# Tuning a minibinder against PatD

The target is heterocyst frequency control protein PatD from Oscillatoriales, or possibly one domain of it: MQTMLPRSHTEQYEDFLKSIRNLQKILSQPQPDLVSLKAGFQQSQWVYGQQITTLTSENLDVDVASRWQSVQTEILRAWRLLQTEIVFLQASRSSSTSVARLAAAQERLQKLIDYCELMLSS

The starting design is an 80-residue minibinder: SSSASNFTKEQLAEALKKLLEMMAGQETDSAEIEEILEDLSDKEFEDIKEGLIEFLEAMKKSGKVDKKIIEEIIKELLAQ

Predicted structure:
Amino acid sequence: MQTMLPRSHTEQYEDFLKSIRNLQKILSQPQPDLVSLKAGFQQSQWVYGQQITTLTSENLDVDVASRWQSVQTEILRAWRLLQTEIVFLQASRSSSTSVARLAAAQERLQKLIDYCELMLSS
Amino acid sequence: SSSASNFTKEQLAEALKKLLEMMAGQETDSAEIEEILEDLSDKEFEDIKEGLIEFLEAMKKSGKVDKKIIEEIIKELLAQ
């Protein structure tokens, strides 16, 4: 993917990646603090809405634009699935349900991190 | 054998749309969520369905969410 994205795009993915790595740190605990999780997710959601969904292919070369859009689509998909899992995790009532929901959230978050890193790779 | 659910990806997407609007304040299109669900494996689809059912049961018991909203979502999940 790398090499053809302008700095204006890569700066947004860098900001978003920083926020979701913070979210990953919160989720890495055996019993994540739900207050911290809510605050961290709200921060990532704000960055996502302001800085990621607003990106366009307008100034990208045709070849770059096609590859960028393909990965951007996967980022949006991974974000929605993560969003869903965070809601499920916050509602979980038993330790076994919480473990399953935590693992699912971690998996979705890792995919999102991987795609953001792909956007930044050189 | 009779499936407990004929729950389609379209129905799951509509339920998730309502959940995200209610719980995360996110305006979204159910067609967007349908597209996301299209590439899920059958196992992933069932896992999300199970998660939604667990969520709805927890919300019904907690009283944290408007019961009308919960009942509407449950009605859609069970309407087959």

The site lies on the target's helices. Target V87, F88 and A91 form a hydrophobic patch, covered by the binder's first and third helices. Nearby, target R80, R101, R108 and K111 pair with acidic binder residues.

All structures and outcomes here are computed rather than measured, so real binding may differ. Each candidate is made from, and compared with, the best design so far, called the reference.

## 1. N6->G and Q26->E

Both edits fall in binder loops. N6 has no lasting target contact, while Q26 rests against target R80 and Q83, hydrogen-bonding to the latter.

The pair is predicted to stabilize the complex and is carried forward. G6 makes no lasting contact either, but E26 forms a salt bridge with target R80 and hydrogen bonds with target Q45 and Q83. These may explain the gain, though neither edit is tested alone.

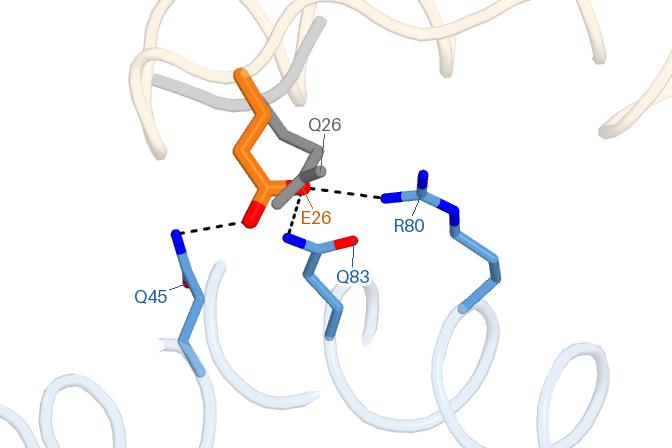
Q26->E beside target Q45, R80 and Q83, with the old side chain gray, the new one orange and target residues blue. Dashes in these pictures mark polar contacts in a single prediction; only those that persist from model to model count as bonds in the text.

## 2. D47->S

Binder D47, in helix 3, only grazes target R101 in the reference.

Serine is predicted to be advantageous and joins the reference. Its contact with R101 is equally faint, and binder D39 stops touching target R77, so the contacts do not explain the gain. Removing a negative charge near target E85 may help.

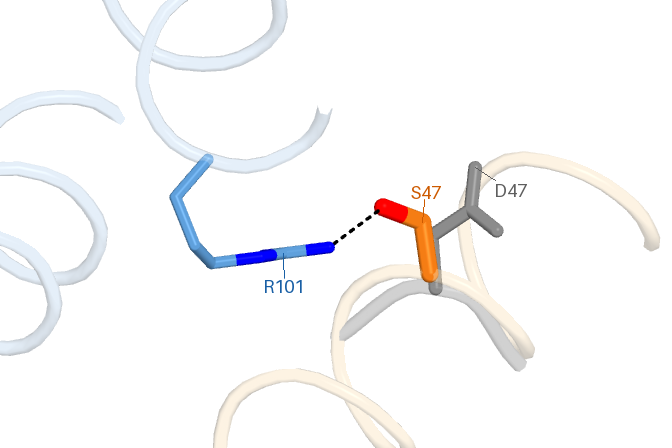
D47->S beside target R101.

## 3. L20->F

In helix 1, binder L20 lies against target Q83.

The edit is predicted to destabilize the complex, so leucine stays. F20 reaches target R80, Q83 and T84, but a rigid ring may crowd this polar surface. More contact need not mean a better fit.

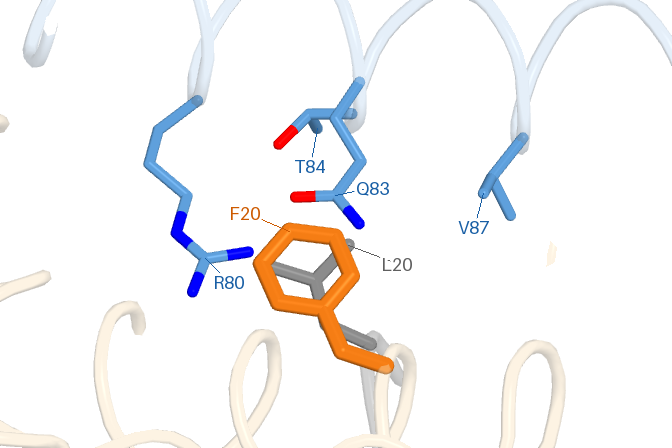
L20->F with target R80, Q83, T84 and V87.

## 4. T28->V and L52->Q

Binder loop residue T28 leans on target R80, and L52 in helix 3 meets target F88.

This candidate is predicted to be severely damaging and is dropped. It has no reliable placement on the target, so its contacts are unknown. A polar amide against F88 could be costly, as could losing threonine's hydroxyl.

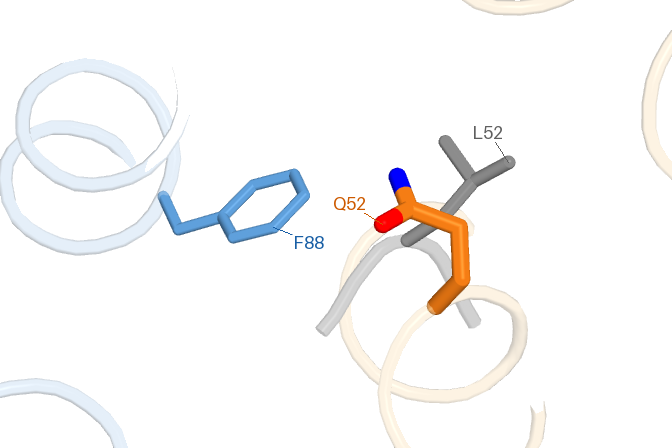
L52->Q near target F88, with the candidate superimposed on the reference pose.

## 5. F55->M

From helix 3, binder F55 covers target V87, F88 and A91.

Methionine is predicted to be damaging and is not kept. It retains F88 and A91 but loses V87, although binder L16 now meets target F88. A flexible chain probably covers the patch less well than a broad ring.

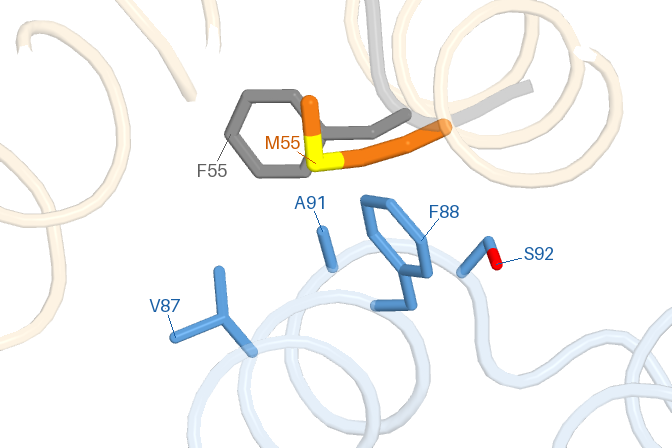
F55->M with target V87, F88, A91 and S92.

## 6. L40->Y and G51->Y

Binder L40, in a loop, brushes target L81 and R108. G51, in helix 3, lies just within reach of target F88 and R101.

The pair is predicted to destabilize the complex greatly, and the reference stands. No trustworthy bound arrangement emerges. Tyrosine may not fit where glycine sits, though either new ring could be responsible.

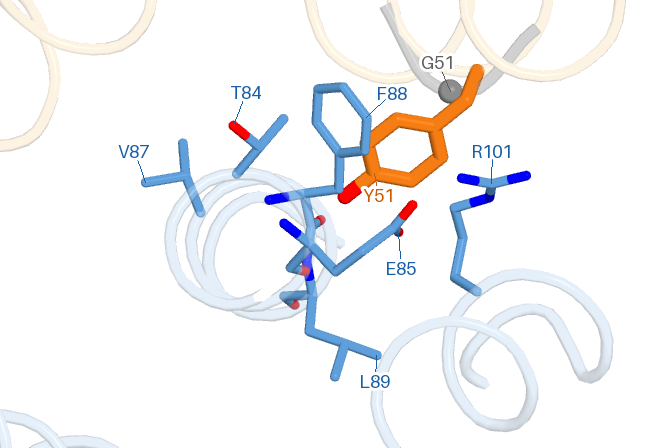
G51->Y overlaid on the reference pose, among target T84, E85, V87, F88, L89 and R101.

## 7. E26->K and I48->L

Binder E26 pairs with target R80 and hydrogen-bonds to target Q45 and Q83. I48, in helix 3, lightly touches target L81, E85 and F88.

Together the edits are predicted to be damaging, and both are discarded. K26 has no lasting contact, while L48 keeps the faint contacts and adds target T84. Lost polar bonds and repulsion from R80 are plausible causes, but L48 may contribute.

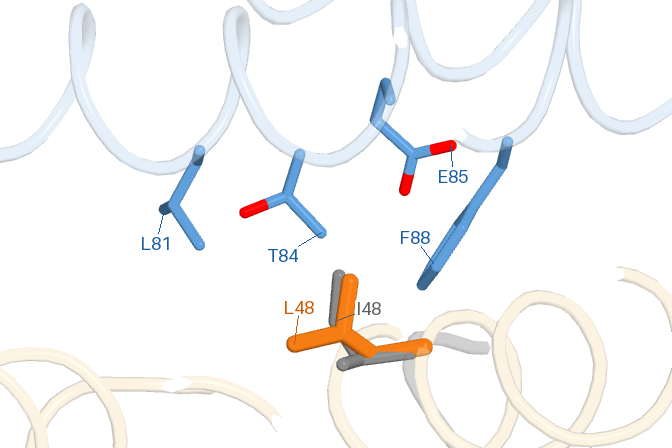
I48->L with target L81, T84, E85 and F88.

## 8. E26->T

This edit again replaces the binder glutamate that links target Q45, R80 and Q83.

Threonine is predicted to be tolerated, with no clear gain, so E26 stays. T26 keeps only the hydrogen bond to Q83, suggesting that the salt bridge is dispensable here.

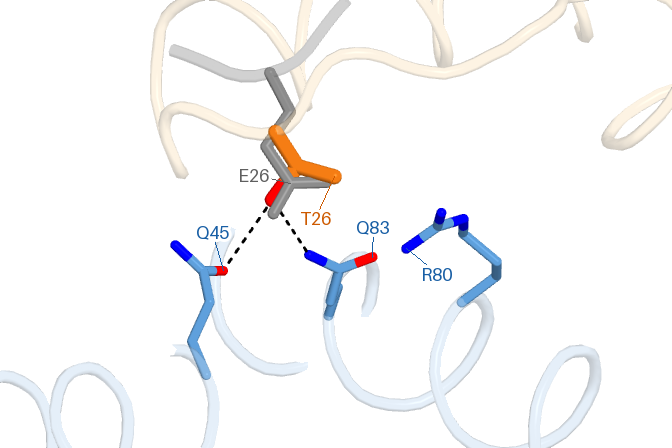
E26->T with target Q45, R80 and Q83.

## 9. E54->P

Binder E54, in helix 3, forms a salt bridge with target R101.

The predicted effect is neutral, and the reference is unchanged. The binder sits differently, with P54 just reaching target R93. Proline removes the charge and usually strains a helix, so the contacts do not explain this tolerance.

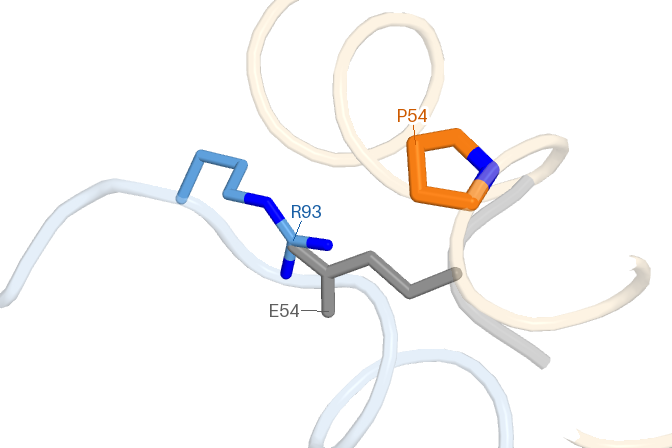
E54->P near target R93, with the reference binder superimposed on the new pose.

## 10. T28->D

Binder T28 rests against target R80.

Aspartate is predicted to be highly damaging and is rejected. The binder shifts, and D28 finds no steady partner. An acid near an arginine does not guarantee a salt bridge. It may instead disturb a loop already close to binder E26 and E32.

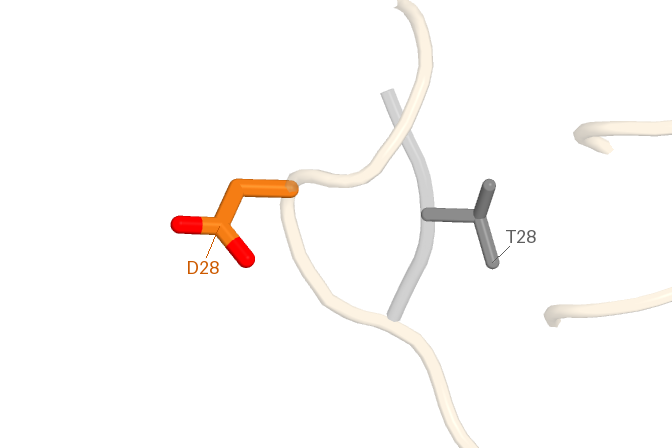
T28->D with the reference binder superimposed on the new pose and no target residue near enough to draw.

## 11. I36->Y and S47->I

Binder I36, in helix 2, nestles among target R77, R80 and L81, while S47 grazes target R101.

The candidate is predicted to destabilize the complex strongly and is set aside. Y36 touches R77 and R80, with a backbone hydrogen bond to R77, but loses L81. I47 brushes target A104. Both the lost hydrophobic contact and the loss of a small polar residue could matter.

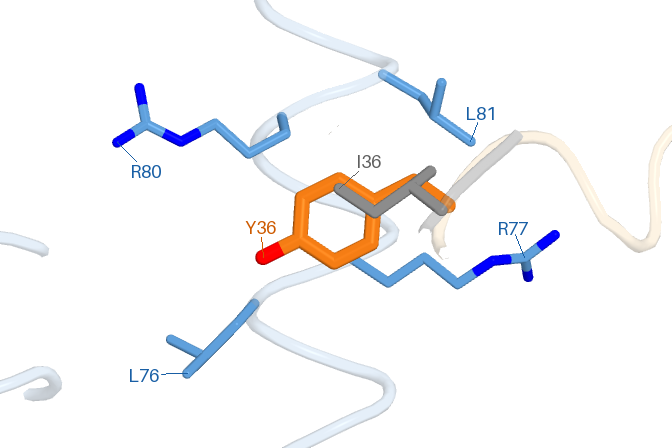
I36->Y with target L76, R77, R80 and L81.

## 12. K61->E

Binder K61, in helix 3, has no persistent target contact.

The charge reversal is predicted to be tolerated but offers no clear benefit, so lysine remains. E61 also lacks a partner, which probably explains the indifference.

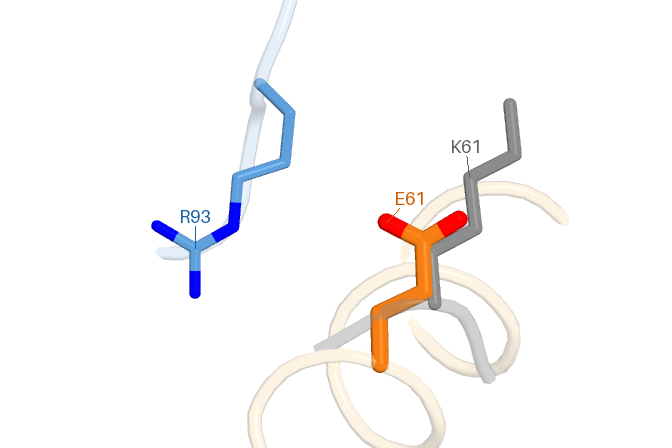
K61->E with target R93.

## 13. L40->F

Binder L40 makes glancing contact with target L81 and R108.

This edit is predicted to be damaging and is left behind. F40 settles against L81, and binder A24 gains a backbone hydrogen bond to target Q45. However, the salt bridges from binder E44 to target R108 and binder E54 to target R101 disappear. Accommodating the ring may pull these pairs apart.

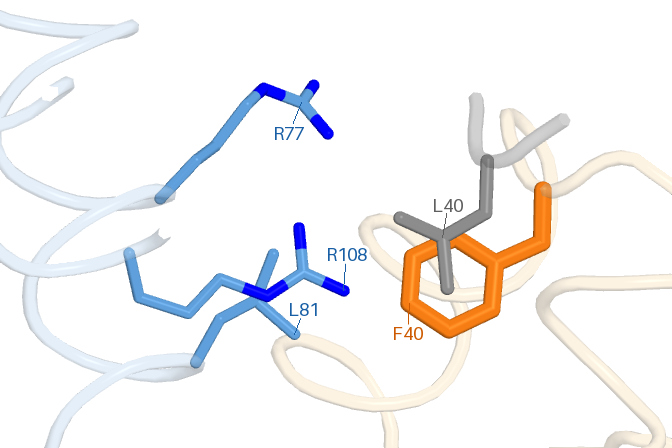
L40->F with target R77, L81 and R108.

## 14. I36->F

Binder I36 sits against target R77, R80 and L81.

Phenylalanine is predicted to destabilize the complex, so isoleucine is retained. F36 loses R77, and binder E26 loses its hydrogen bond to target Q45. Binder L16, L20 and A24 gain contacts with target T84, R80 and Q45, respectively. Like tyrosine, this ring seems unable to meet all of isoleucine's partners at once.

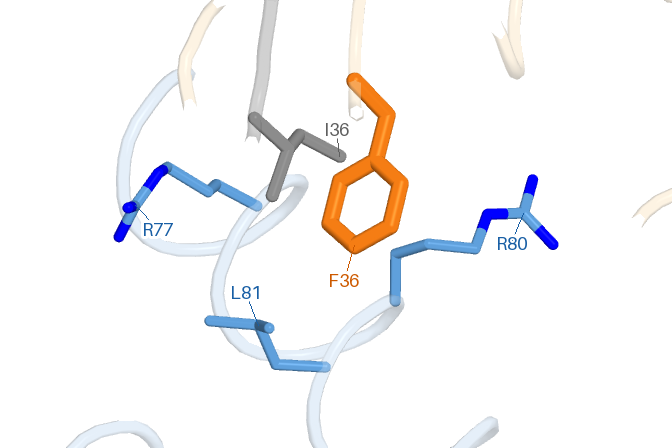
I36->F with target R77, R80 and L81.

## 15. E32->D and F55->Y

Binder E32, in helix 2, forms a salt bridge with target R80, and F55 spans target V87, F88 and A91.

The combination is predicted to be damaging and is not adopted. Y55 keeps the same partners, while D32 loses the bridge. Aspartate may be too short, although a cost from tyrosine's hydroxyl cannot be excluded.

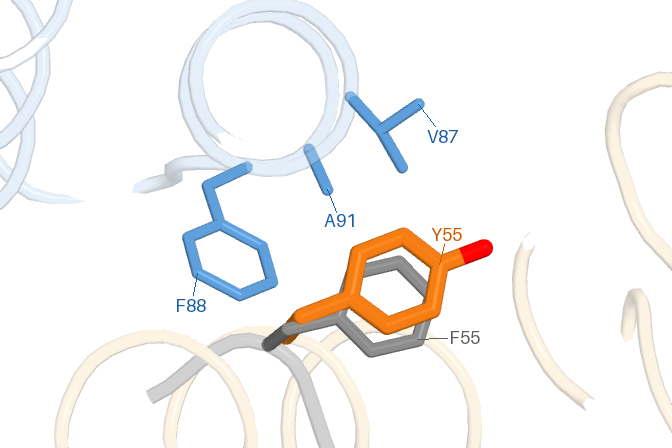
F55->Y with target V87, F88 and A91.

## 16. A24->L

Binder A24, in helix 1, scarcely reaches target Q45 and Q83.

Leucine is predicted to stabilize the complex, and this candidate becomes the reference. L24 presses against target F41, Q83 and V87, probably filling space that alanine leaves open and extending the hydrophobic interface.

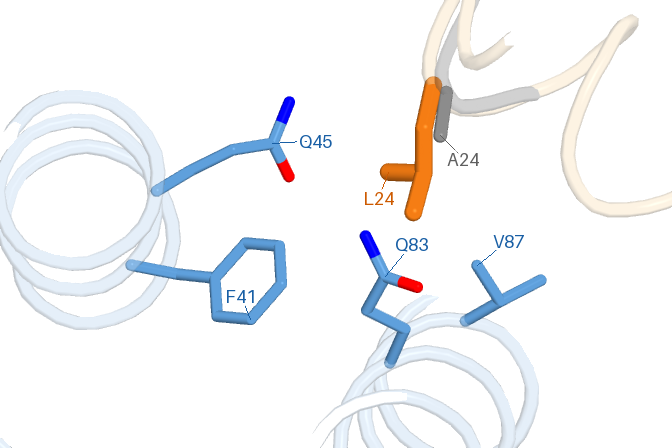
A24->L with target F41, Q45, Q83 and V87.

## What PatD wants from a binder

The best design is candidate 16, which carries N6->G, A24->L, Q26->E and D47->S. Together these edits are predicted to be highly advantageous over the start, and the interface is modelled with confidence.

Its sequence is: SSSASGFTKEQLAEALKKLLEMMLGEETDSAEIEEILEDLSDKEFESIKEGLIEFLEAMKKSGKVDKKIIEEIIKELLAQ

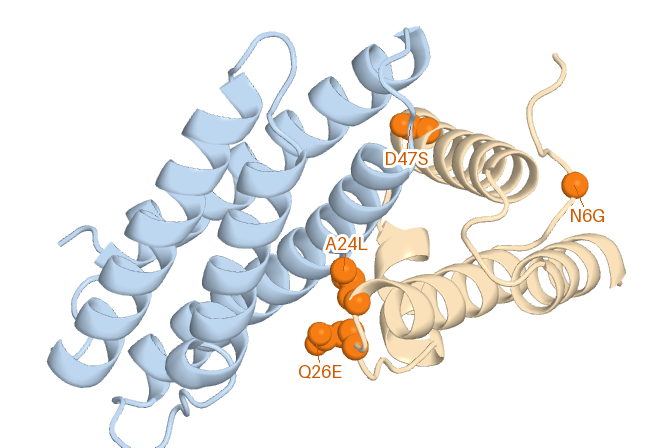
The final complex, with the target pale blue, the binder pale orange and side chains that differ from the start as orange spheres.

The predictions favor a hydrophobic face of binder L19, M23, L24, L52, F55 and M59 over target F41, V87, F88 and A91. They prefer leucine to alanine at position 24, and phenylalanine to methionine at 55. Binder positions 20, 36 and 40 fare better with branched aliphatic side chains than with aromatic rings.

Around this core, the favored design pairs acids with the target's basic residues: binder E26 and E32 with R80, D39 with R77, E44 with R108 and K111, and E54 with R101. Not every pair appears essential, since positions 26 and 54 each tolerate an uncharged replacement. Small, polar serine suits position 47, where it hydrogen-bonds to target R101 in the final model.

Besides rings at 20, 36 and 40, the predictions argue against aspartate at binder position 28. Lysine at 26, aspartate at 32, tyrosine at 51 and glutamine at 52 also deserve caution, though that evidence comes only from paired edits.